User: The site on the phosphocarrier protein HPr poses a mixed chemical problem: exposed hydrophobic side chains lie among serines and charged residues, so an antibody must cover greasy surface without stranding polar groups.

The target sequence is: MKEVKAKVLAPEGLHARPAAVFVKTAQEFECEIEVRFGERSADAKSILSILSLGADHGACLVITADGVDEEQALEALTRVLTESTEGVLDSTREAGGSR

The starting antibody Fv is: VH: EVQLVESGGGLVKPGGSLKLSCAASGFTFNKALMSWVRQTPEKRLEWVAMINNDGSKKYYPDSVKGRFTISRDNAKNTLYLQMSSLRSEDTAMYYCARNSSTKGLAYWGQGTLVTVSA VL: DIQMTQSPASQSASLGESVTITCLASQTIYDFLAWYQQKPGKSPQLLIYAADKLVDGVPSRFSGSGSGTKFSFKISSLQAEDFVSYYCQQYASILLTFGGGTKLEIK

Structure prediction before any mutation:
């Protein structure tokens, strides 16, 4: 089990496209992933759970991953919170969560 | 086996109140997002409330906001919908539904009928 | 709110034919779209999630496609039990919305 703290740098917060990219990224990993914002928690693989956090721009999150690919998951998810998601997910889906 | 069993429906006059219950079993209730969805006599499906796992966040469409209150008792594995100021357009079959972690509304109860009529 | 426009509202077809149902979203919902089947007197049952992923146990004659704002649901080689109602639903927003439904009738 690994844990990181990350700040939401997306201007939209963890909403709309950044939230969609975050969730689809989390779904690519086998480990269990939890996101905490203050007293609220969410399954990182559930778009509705993530949206219900209400994590706006500047929110400080604690991300916990537990499984075989936990380090890779935390690295990918931290990158989503800090980098632009413009254009990501603009195409049709494939099995395994690509596109 | 996931089971969701609604109760508390019935006939009520306009302006009246009614409280629905949904008994849940077969999953970790206190980690699940839960919803109420209704189906009108015209067969239209309408989401009417959602509550997060610990009950700290509640969401409603404008059509019921201020009149309906969703709540949960995680110790009893029970979801509730308090309905007030009922109108004839609130007549519907009310379903309890559980959000899957990845799959939308994967589990639905069998519904409880609410009829609002003078 | 994200509006879901489902068409057609009803469709007649014969056994063994194929049918396609369309849902249009008023803004992008990415692939956060579900398709439900509802038999008379029963609650909706999830068939497809993430636009194109079949729930375990759902027959392979059911399929979904699309992303963004335009989505299709197809039933190939229609069976007698398929002549029921179908609904799309977006879950890209907490304010969940459904399409108006499609009733499939045997010709």
């Amino acid at each position: 089990m690994k844990e990181v703290k990350a700040k939401v740098l997306a201007p939209e917060g963890l909403h709309a496209r950044p939230a969609a990219v975050f969730v689809k990224t989390a779904q690519e990993f086998e480990c269990e992933i939890e996101v905490r914002f203050g007293e609220r928690s969410a399954d990182a693989k559930s778009i509705l759970s993530i949206l219900s956090l209400g994590a706006d721009h500047g929110a400080c999150l604690v991300i916990t991953a537990d499984g075989v690919d936990e380090e890779q998951a935390l690295e990918a998810l931290t990158r989503v919170l800090t980098e632009s998601t413009e254009g990501v997910l603009d195409s049709t889906r494939e099995a395994g969560g690509s596109r | 086996e996931v089971q969701l069993v609604e109760s508390g429906g019935g006939l009520v006059k306009p302006g009246g109140s009614l409280k629905l219950s949904c008994a849940a079993s077969g999953f970790t209730f206190n980690k699940a997002l839960m919803s109420w969805v209704r189906q009108t006599p015209e067969k239209r499906l309408e989401w009417v409330a959602m509550i997060n796992n610990d009950g700290s966040k509640k969401y409603y469409p404008d059509s019921v906001k201020g009149r309906f209150t969703i709540s949960r008792d995680n110790a009893k594995n029970t979801l509730y919908l308090q309905m007030s100021s009922l109108r004839s357009e609130d007549t519907a079959m009310y379903y309890c539904a559980r959000n899957s972690s990845t799959k939308g509304l994967a589990y639905w109860g069998q519904g409880t009928l609410v009829t609002v009529s003078a | 709110d994200i509006q879901m426009t489902q068409s057609p509202a009803s469709q007649s077809a014969s056994l063994g034919e194929s049918v396609t149902i369309t849902c249009l979203a008023s803004q992008t919902i990415y692939d956060f779209l579900a398709w439900y089947q509802q038999k008379p007197g029963k609650s909706p049952q999830l068939l497809i999630y993430a636009a194109d992923k079949l729930v375990d146990g759902v027959p392979s004659r059911f399929s979904g496609s699309g992303s963004g704002t335009k989505f299709s649901f197809k039933i190939s080689s229609l069976q007698a039990e398929d002549f029921v109602s179908y609904y799309c639903q977006q879950y890209a927003s907490i304010l969940l919305t459904f399409g108006g439904g499609t009733k499939l009738e045997i010709k």

Advisor: Every structure and binding effect here is predicted by a model, not measured in a laboratory. Numbering runs sequentially along each chain, without an antibody scheme. Binder residues are marked heavy or light; all others are the target's.

User: Where does heavy Thr102 to Pro stand relative to the starting design?

Advisor: Ahead in predicted binding, so it becomes the running best. In CDR-H3, threonine rests against Lys45, whereas proline only grazes Gln27 and Lys45. Hydrogen bonds appear elsewhere, from heavy Asn53 to Ser41 and from heavy Ser101 to Asp43 and the Lys45 backbone. Proline may hold the loop in a favorable shape.

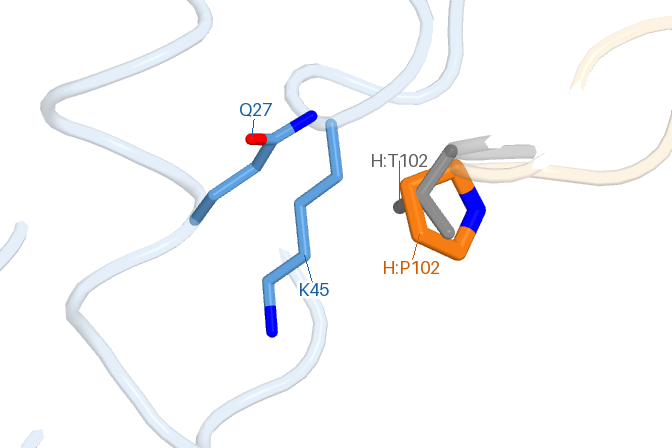
Heavy Thr102 to Pro, with the old side chain gray, the new one orange, and target Gln27 and Lys45 blue. Throughout, dashed lines are the polar contacts of just the one model drawn; the discussion ignores those that don't recur across predictions.

User: With light Tyr30 to His and light Phe32 to Tyr, does the binder still hold on as well?

Advisor: No, it is predicted to hold far less well. In CDR-L1, light Tyr30 covers Arg17, Ala20 and Leu89, while light Phe32 covers Ala20, Val23, Lys24 and Ile47. The variant cannot be placed reliably on the target, and this trial cannot apportion the blame.

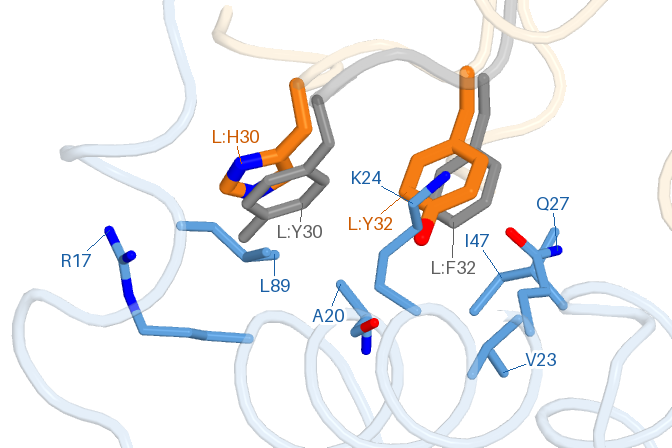
Light Tyr30 to His and light Phe32 to Tyr, laid onto the earlier pose, with target Arg17, Ala20, Val23, Lys24 and Ile47.

User: Which direction does binding move with light Tyr30 to Ser?

Advisor: Sharply downward, in the prediction. Serine gives up Arg17 and Ala20 and hardly reaches Leu89, and heavy Leu33 loses Ser49. It is probably too small to replace the ring.

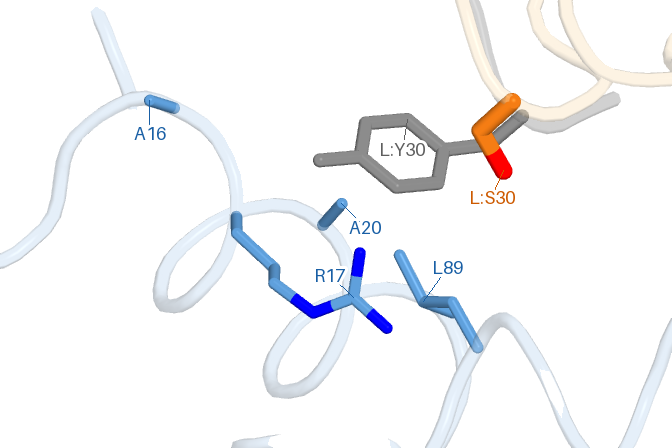
Light Tyr30 to Ser, with target Ala16, Arg17, Ala20 and Leu89.

User: Is light Asp31 to Val harmful or helpful?

Advisor: Harmful, according to the model. This CDR-L1 aspartate forms a salt bridge with Lys24, which valine can only lean against. Heavy Asn99 gains a hydrogen bond to Ser46 while heavy Ser101 loses its packing there. The missing charge pair is the likeliest cost.

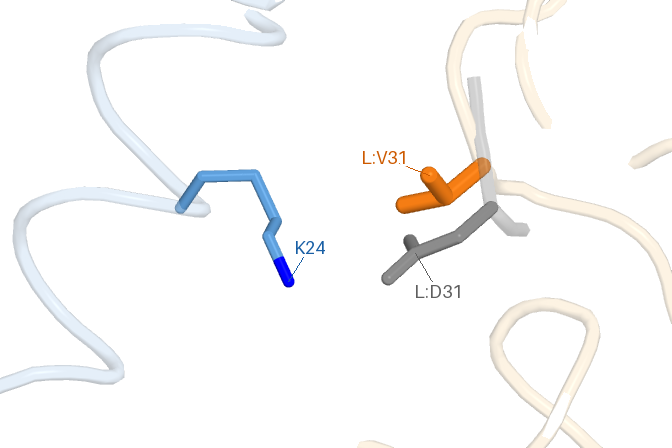
Light Asp31 to Val, with target Lys24.

User: Identify the impact of light Tyr91 to Arg on binding strength.

Advisor: Predicted strength decreases. The CDR-L3 tyrosine lies on Ile47 and Leu48, but arginine merely brushes Gln27 and Lys45. Heavy Tyr59 and light Ile94 lose their packing against Ser52, and heavy Ser101 its bond to the Lys45 backbone. A charged group seems a poor cover for this hydrophobic patch.

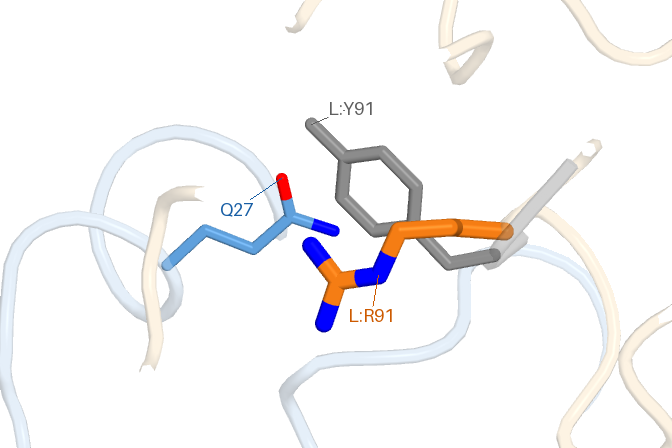
Light Tyr91 to Arg, with the old binder laid onto the new pose and target Gln27 drawn.

User: Where does heavy Lys57 to Gln with light Leu95 to His stand against the running best?

Advisor: Ahead, as modelled, and both changes are carried forward. In CDR-H2, glutamine keeps lysine's contact with Arg40 without setting like charges together. Light position 95, in CDR-L3, has no lasting target contact before or after, and heavy Asn99 gains a hydrogen bond to Ser46. Relieved repulsion is plausible, but neither change is tested alone.

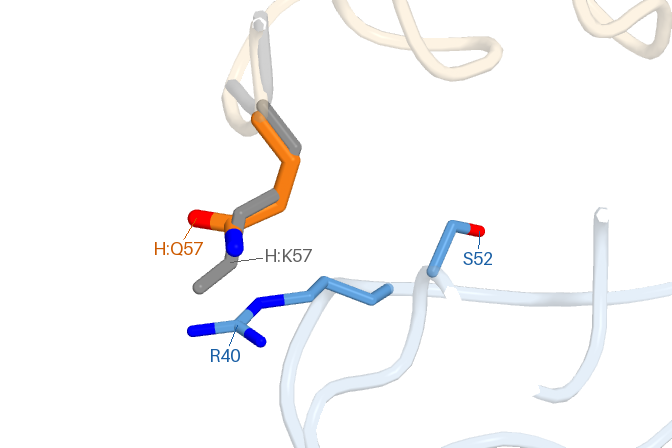
Heavy Lys57 to Gln, with target Arg40 and Ser52.

User: Does the light Phe32 to Gly variant hold on as well as before?

Advisor: No, its computed hold is far weaker. Glycine has nothing to replace the ring lying across Ala20, Val23, Lys24 and Ile47, and no dependable binding arrangement emerges. That ring probably anchors the interface.

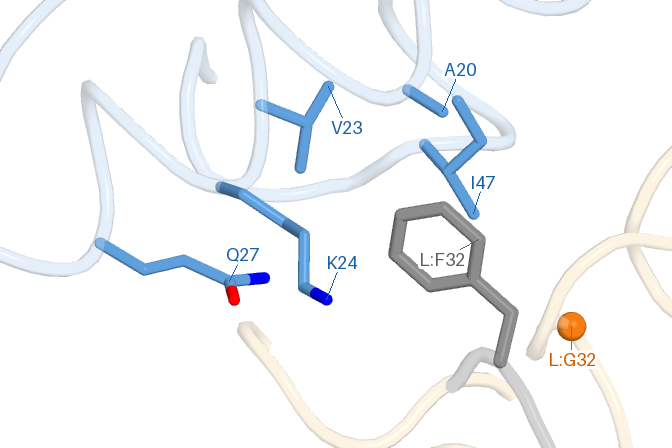
Light Phe32 to Gly, with target Ala20, Val23, Lys24, Gln27 and Ile47.

User: Which way does binding move with light Phe32 to Tyr alone?

Advisor: Steeply downward, the model predicts. Tyrosine keeps Ala20, Lys24 and Ile47 but loses Val23. The added hydroxyl may fit badly in a snug, nonpolar spot, so being aromatic appears insufficient.

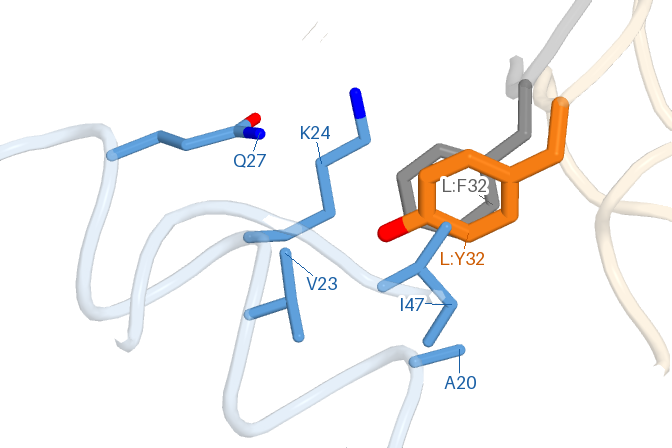
Light Phe32 to Tyr, with target Ala20, Val23, Lys24, Gln27 and Ile47.

User: Does heavy Pro102 to Ser harm or help?

Advisor: It harms predicted binding. Proline sits against Gln27 in the running best, while serine only skims Gln27 and Lys45. Heavy Ser101 gains a backbone hydrogen bond to Ser46 but loses its bond to Asp43. The bonds from heavy Asn53 to Ser41 and heavy Asn99 to Ser46 also vanish, again suggesting that proline organizes its surroundings.

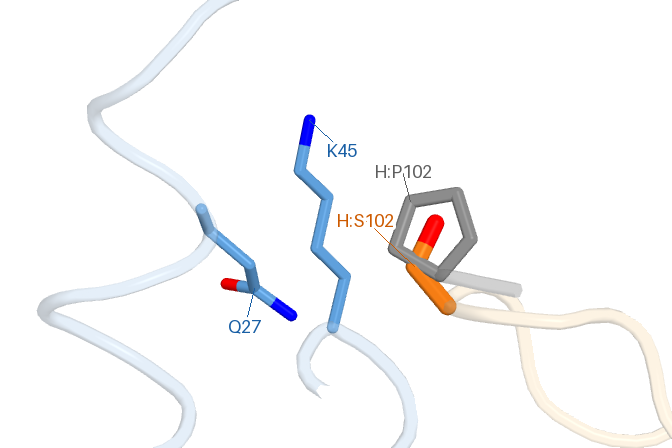
Heavy Pro102 to Ser, with target Gln27 and Lys45.

User: What is the impact of heavy Asn99 to Asp on binding strength?

Advisor: Computed strength increases, making this the running best. Either CDR-H3 residue hydrogen-bonds to Ser46, and heavy Ser101 actually loses its bond to the Lys45 backbone. The contacts alone do not explain the gain, though a carboxylate may accept the hydrogen bond more strongly than an amide.

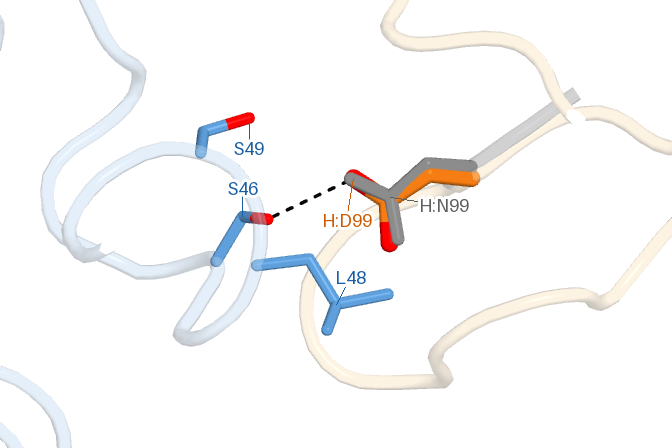
Heavy Asn99 to Asp, with target Ser46, Leu48 and Ser49.

User: How does heavy Ser101 to Ala compare with the running best?

Advisor: About level in the prediction, so serine stays. Alanine keeps contact with Lys45 and Ser46 but drops the hydrogen bond to Asp43, while light Asp31 gains a salt bridge with Arg93. The lost bond seems either minor or compensated.

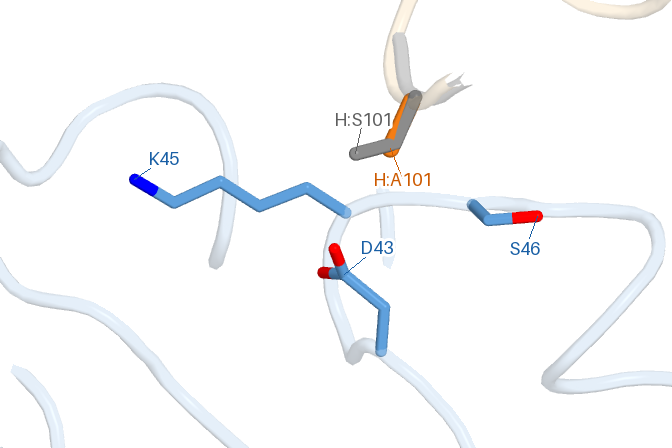
Heavy Ser101 to Ala, with target Asp43, Lys45 and Ser46.

User: Does the binder keep its hold with heavy Pro102 to Gln and light Phe32 to Val?

Advisor: No, it is expected to hold far less well. The proline against Gln27 and the ring over Ala20, Val23, Lys24 and Ile47 are both gone, and the model finds no trustworthy placement. Either change could contribute.

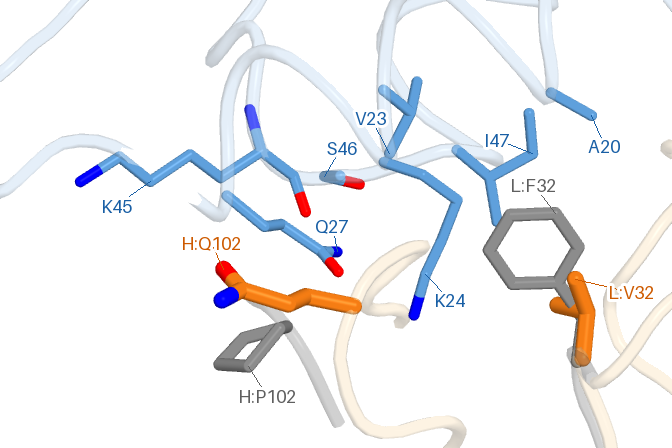
Heavy Pro102 to Gln and light Phe32 to Val, laid onto the earlier pose, with target Ala20, Val23, Lys24, Gln27, Lys45 and Ile47.

User: Which direction does heavy Ser101 to Gly take binding?

Advisor: Nowhere much; the prediction stays about flat, and the change is not kept. Glycine loses the Asp43 hydrogen bond and only grazes Asp43, Lys45 and Ser46, which suggests the serine side chain adds little.

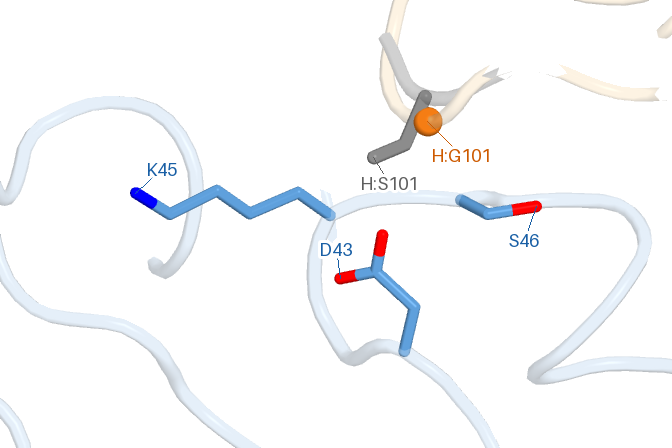
Heavy Ser101 to Gly, with target Asp43, Lys45 and Ser46.

User: Is heavy Ser101 to Met with light Ile94 to Val harmful or helpful?

Advisor: Very harmful, by the prediction. Methionine lies against Asp43, Lys45 and Ser46 without the hydrogen bond, and valine in CDR-L3 keeps Leu51 but loses Ser52. Heavy Pro102 also leaves Gln27, and light Tyr30 loses a hydrogen bond to the Arg17 backbone. Methionine's bulk, valine's shorter reach or both could be responsible.

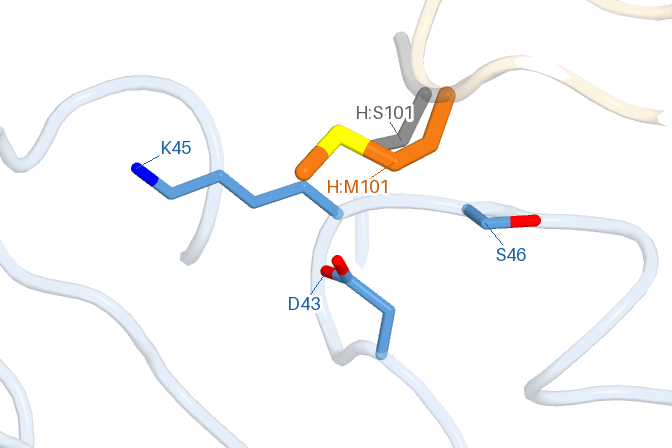
Heavy Ser101 to Met, with target Asp43, Lys45 and Ser46.

User: Identify what light Asp52 to Trp does to binding strength.

Advisor: Modelled strength is essentially unaffected, and aspartate stays. Its salt bridge from CDR-L2 to Arg93 gives way to glancing contact with Arg93 and Ser98. Arg93 lies in a loop near the target's end, where mobility may make a charge pair worth little.

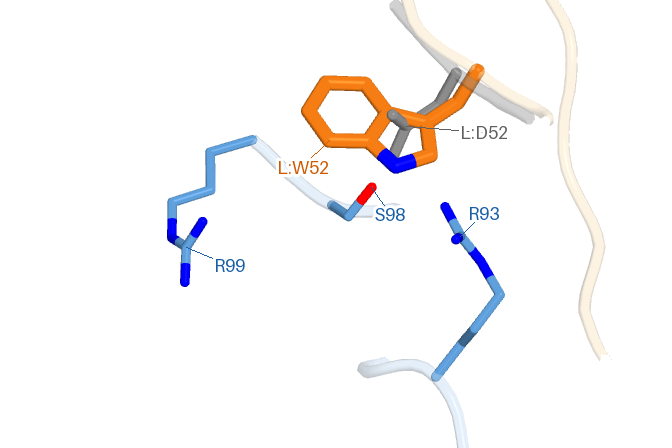
Light Asp52 to Trp, with target Arg93, Ser98 and Arg99.

User: Where does heavy Ser101 to Gly with light Tyr30 to Ser stand?

Advisor: Behind the running best in predicted binding. The tyrosine covers Ala16, Arg17, Ala20 and Leu89 and bonds to the Arg17 backbone, whereas serine just brushes Lys24. Glycine loosens contact with Asp43, Lys45 and Ser46, and heavy Asp99 picks up Leu48. Since glycine alone is about neutral, the lost tyrosine probably explains the drop.

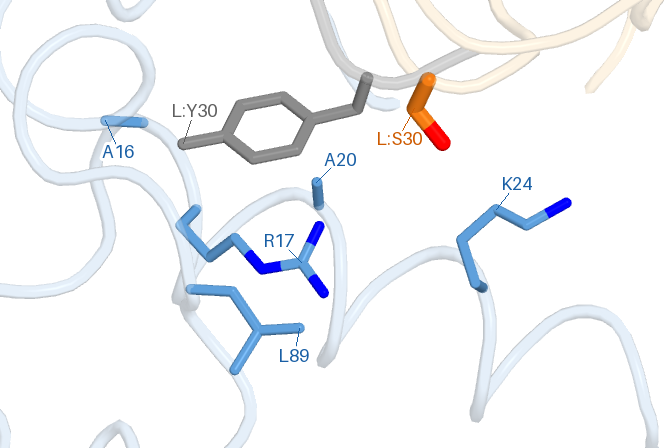
Light Tyr30 to Ser, with target Ala16, Arg17, Ala20, Lys24 and Leu89.

User: Does the light Tyr30 to Asn variant hold on as well?

Advisor: No, its predicted hold is much weaker. Asparagine scarcely reaches Ala20 and reproduces neither the ring's packing nor its bond to the Arg17 backbone. A short polar side chain appears unable to span this surface.

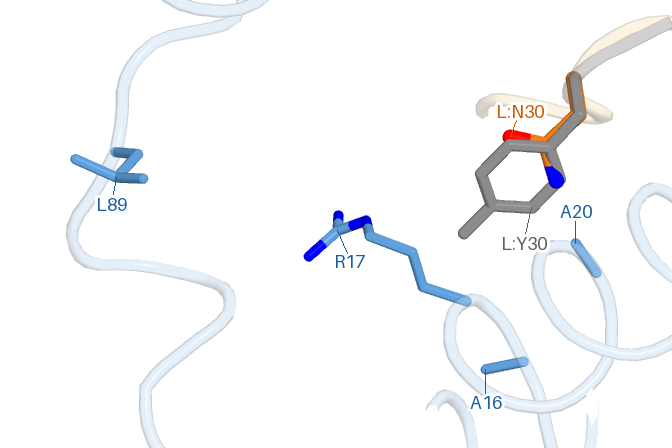
Light Tyr30 to Asn, with target Ala16, Arg17, Ala20 and Leu89.

User: Which way does binding go with heavy Tyr59 to Val and heavy Pro102 to Tyr?

Advisor: Far downward, as computed. Heavy Tyr59, in CDR-H2, rests on Ser52 and bonds to its backbone, while heavy Pro102 meets Gln27. The variant's position on the target is too uncertain to read contacts from, and the two effects cannot be separated.

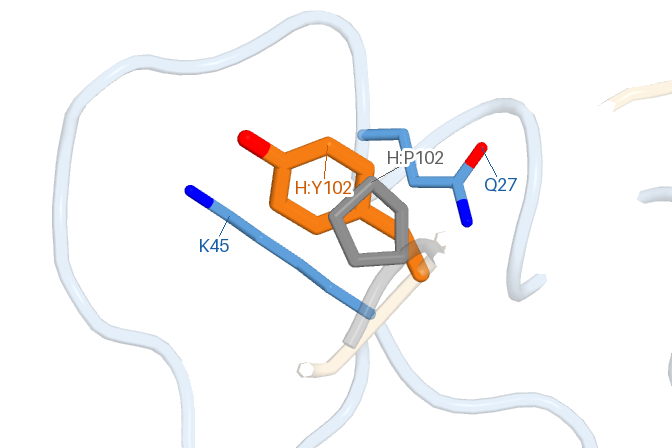
Heavy Pro102 to Tyr, with target Gln27 and Lys45.

User: Which design is best overall?

Advisor: The one combining heavy Lys57 to Gln, heavy Asn99 to Asp, heavy Thr102 to Pro and light Leu95 to His. It is predicted to bind far better than the start, with a confidently modelled interface.

Its sequence is: VH: EVQLVESGGGLVKPGGSLKLSCAASGFTFNKALMSWVRQTPEKRLEWVAMINNDGSQKYYPDSVKGRFTISRDNAKNTLYLQMSSLRSEDTAMYYCARDSSPKGLAYWGQGTLVTVSA VL: DIQMTQSPASQSASLGESVTITCLASQTIYDFLAWYQQKPGKSPQLLIYAADKLVDGVPSRFSGSGSGTKFSFKISSLQAEDFVSYYCQQYASIHLTFGGGTKLEIK

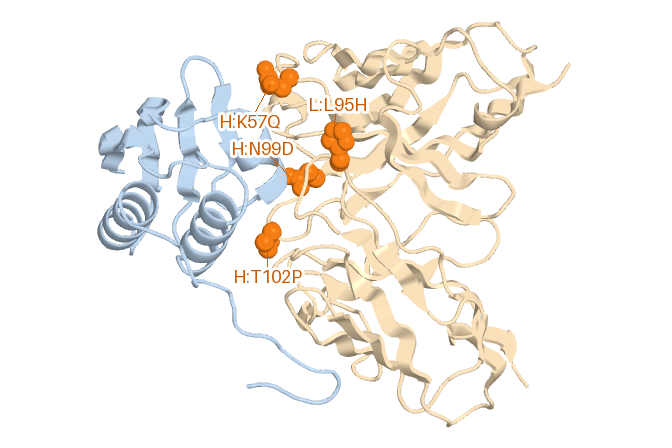
The whole final complex, with the target pale blue, the binder pale orange, and side chains that differ from the start as orange spheres.

User: What does this target want from a binder?

Advisor: The predictions favor light-chain aromatic rings over the target's helices: light Tyr30 across Arg17 and Ala20, light Phe32 against Val23 and Ile47, and light Tyr91 on Ile47 and Leu48. Beside them, they favor an acid, light Asp31, paired with Lys24.

On the heavy chain, they favor a rigid proline at 102, aspartate at 99 facing Ser46, and possibly a neutral residue at 57 beside Arg40. Heavy position 101 accepts serine, alanine or glycine, and light position 52 tolerates tryptophan in place of its salt bridge. Heavy Tyr59 and light Ile94, both against Ser52, seem worth keeping, though each is changed only alongside another residue.

The predictions argue against shrinking the CDR-L1 rings, adding a hydroxyl to light Phe32, putting arginine at light position 91, removing the charge partner of Lys24, or giving up the CDR-H3 proline.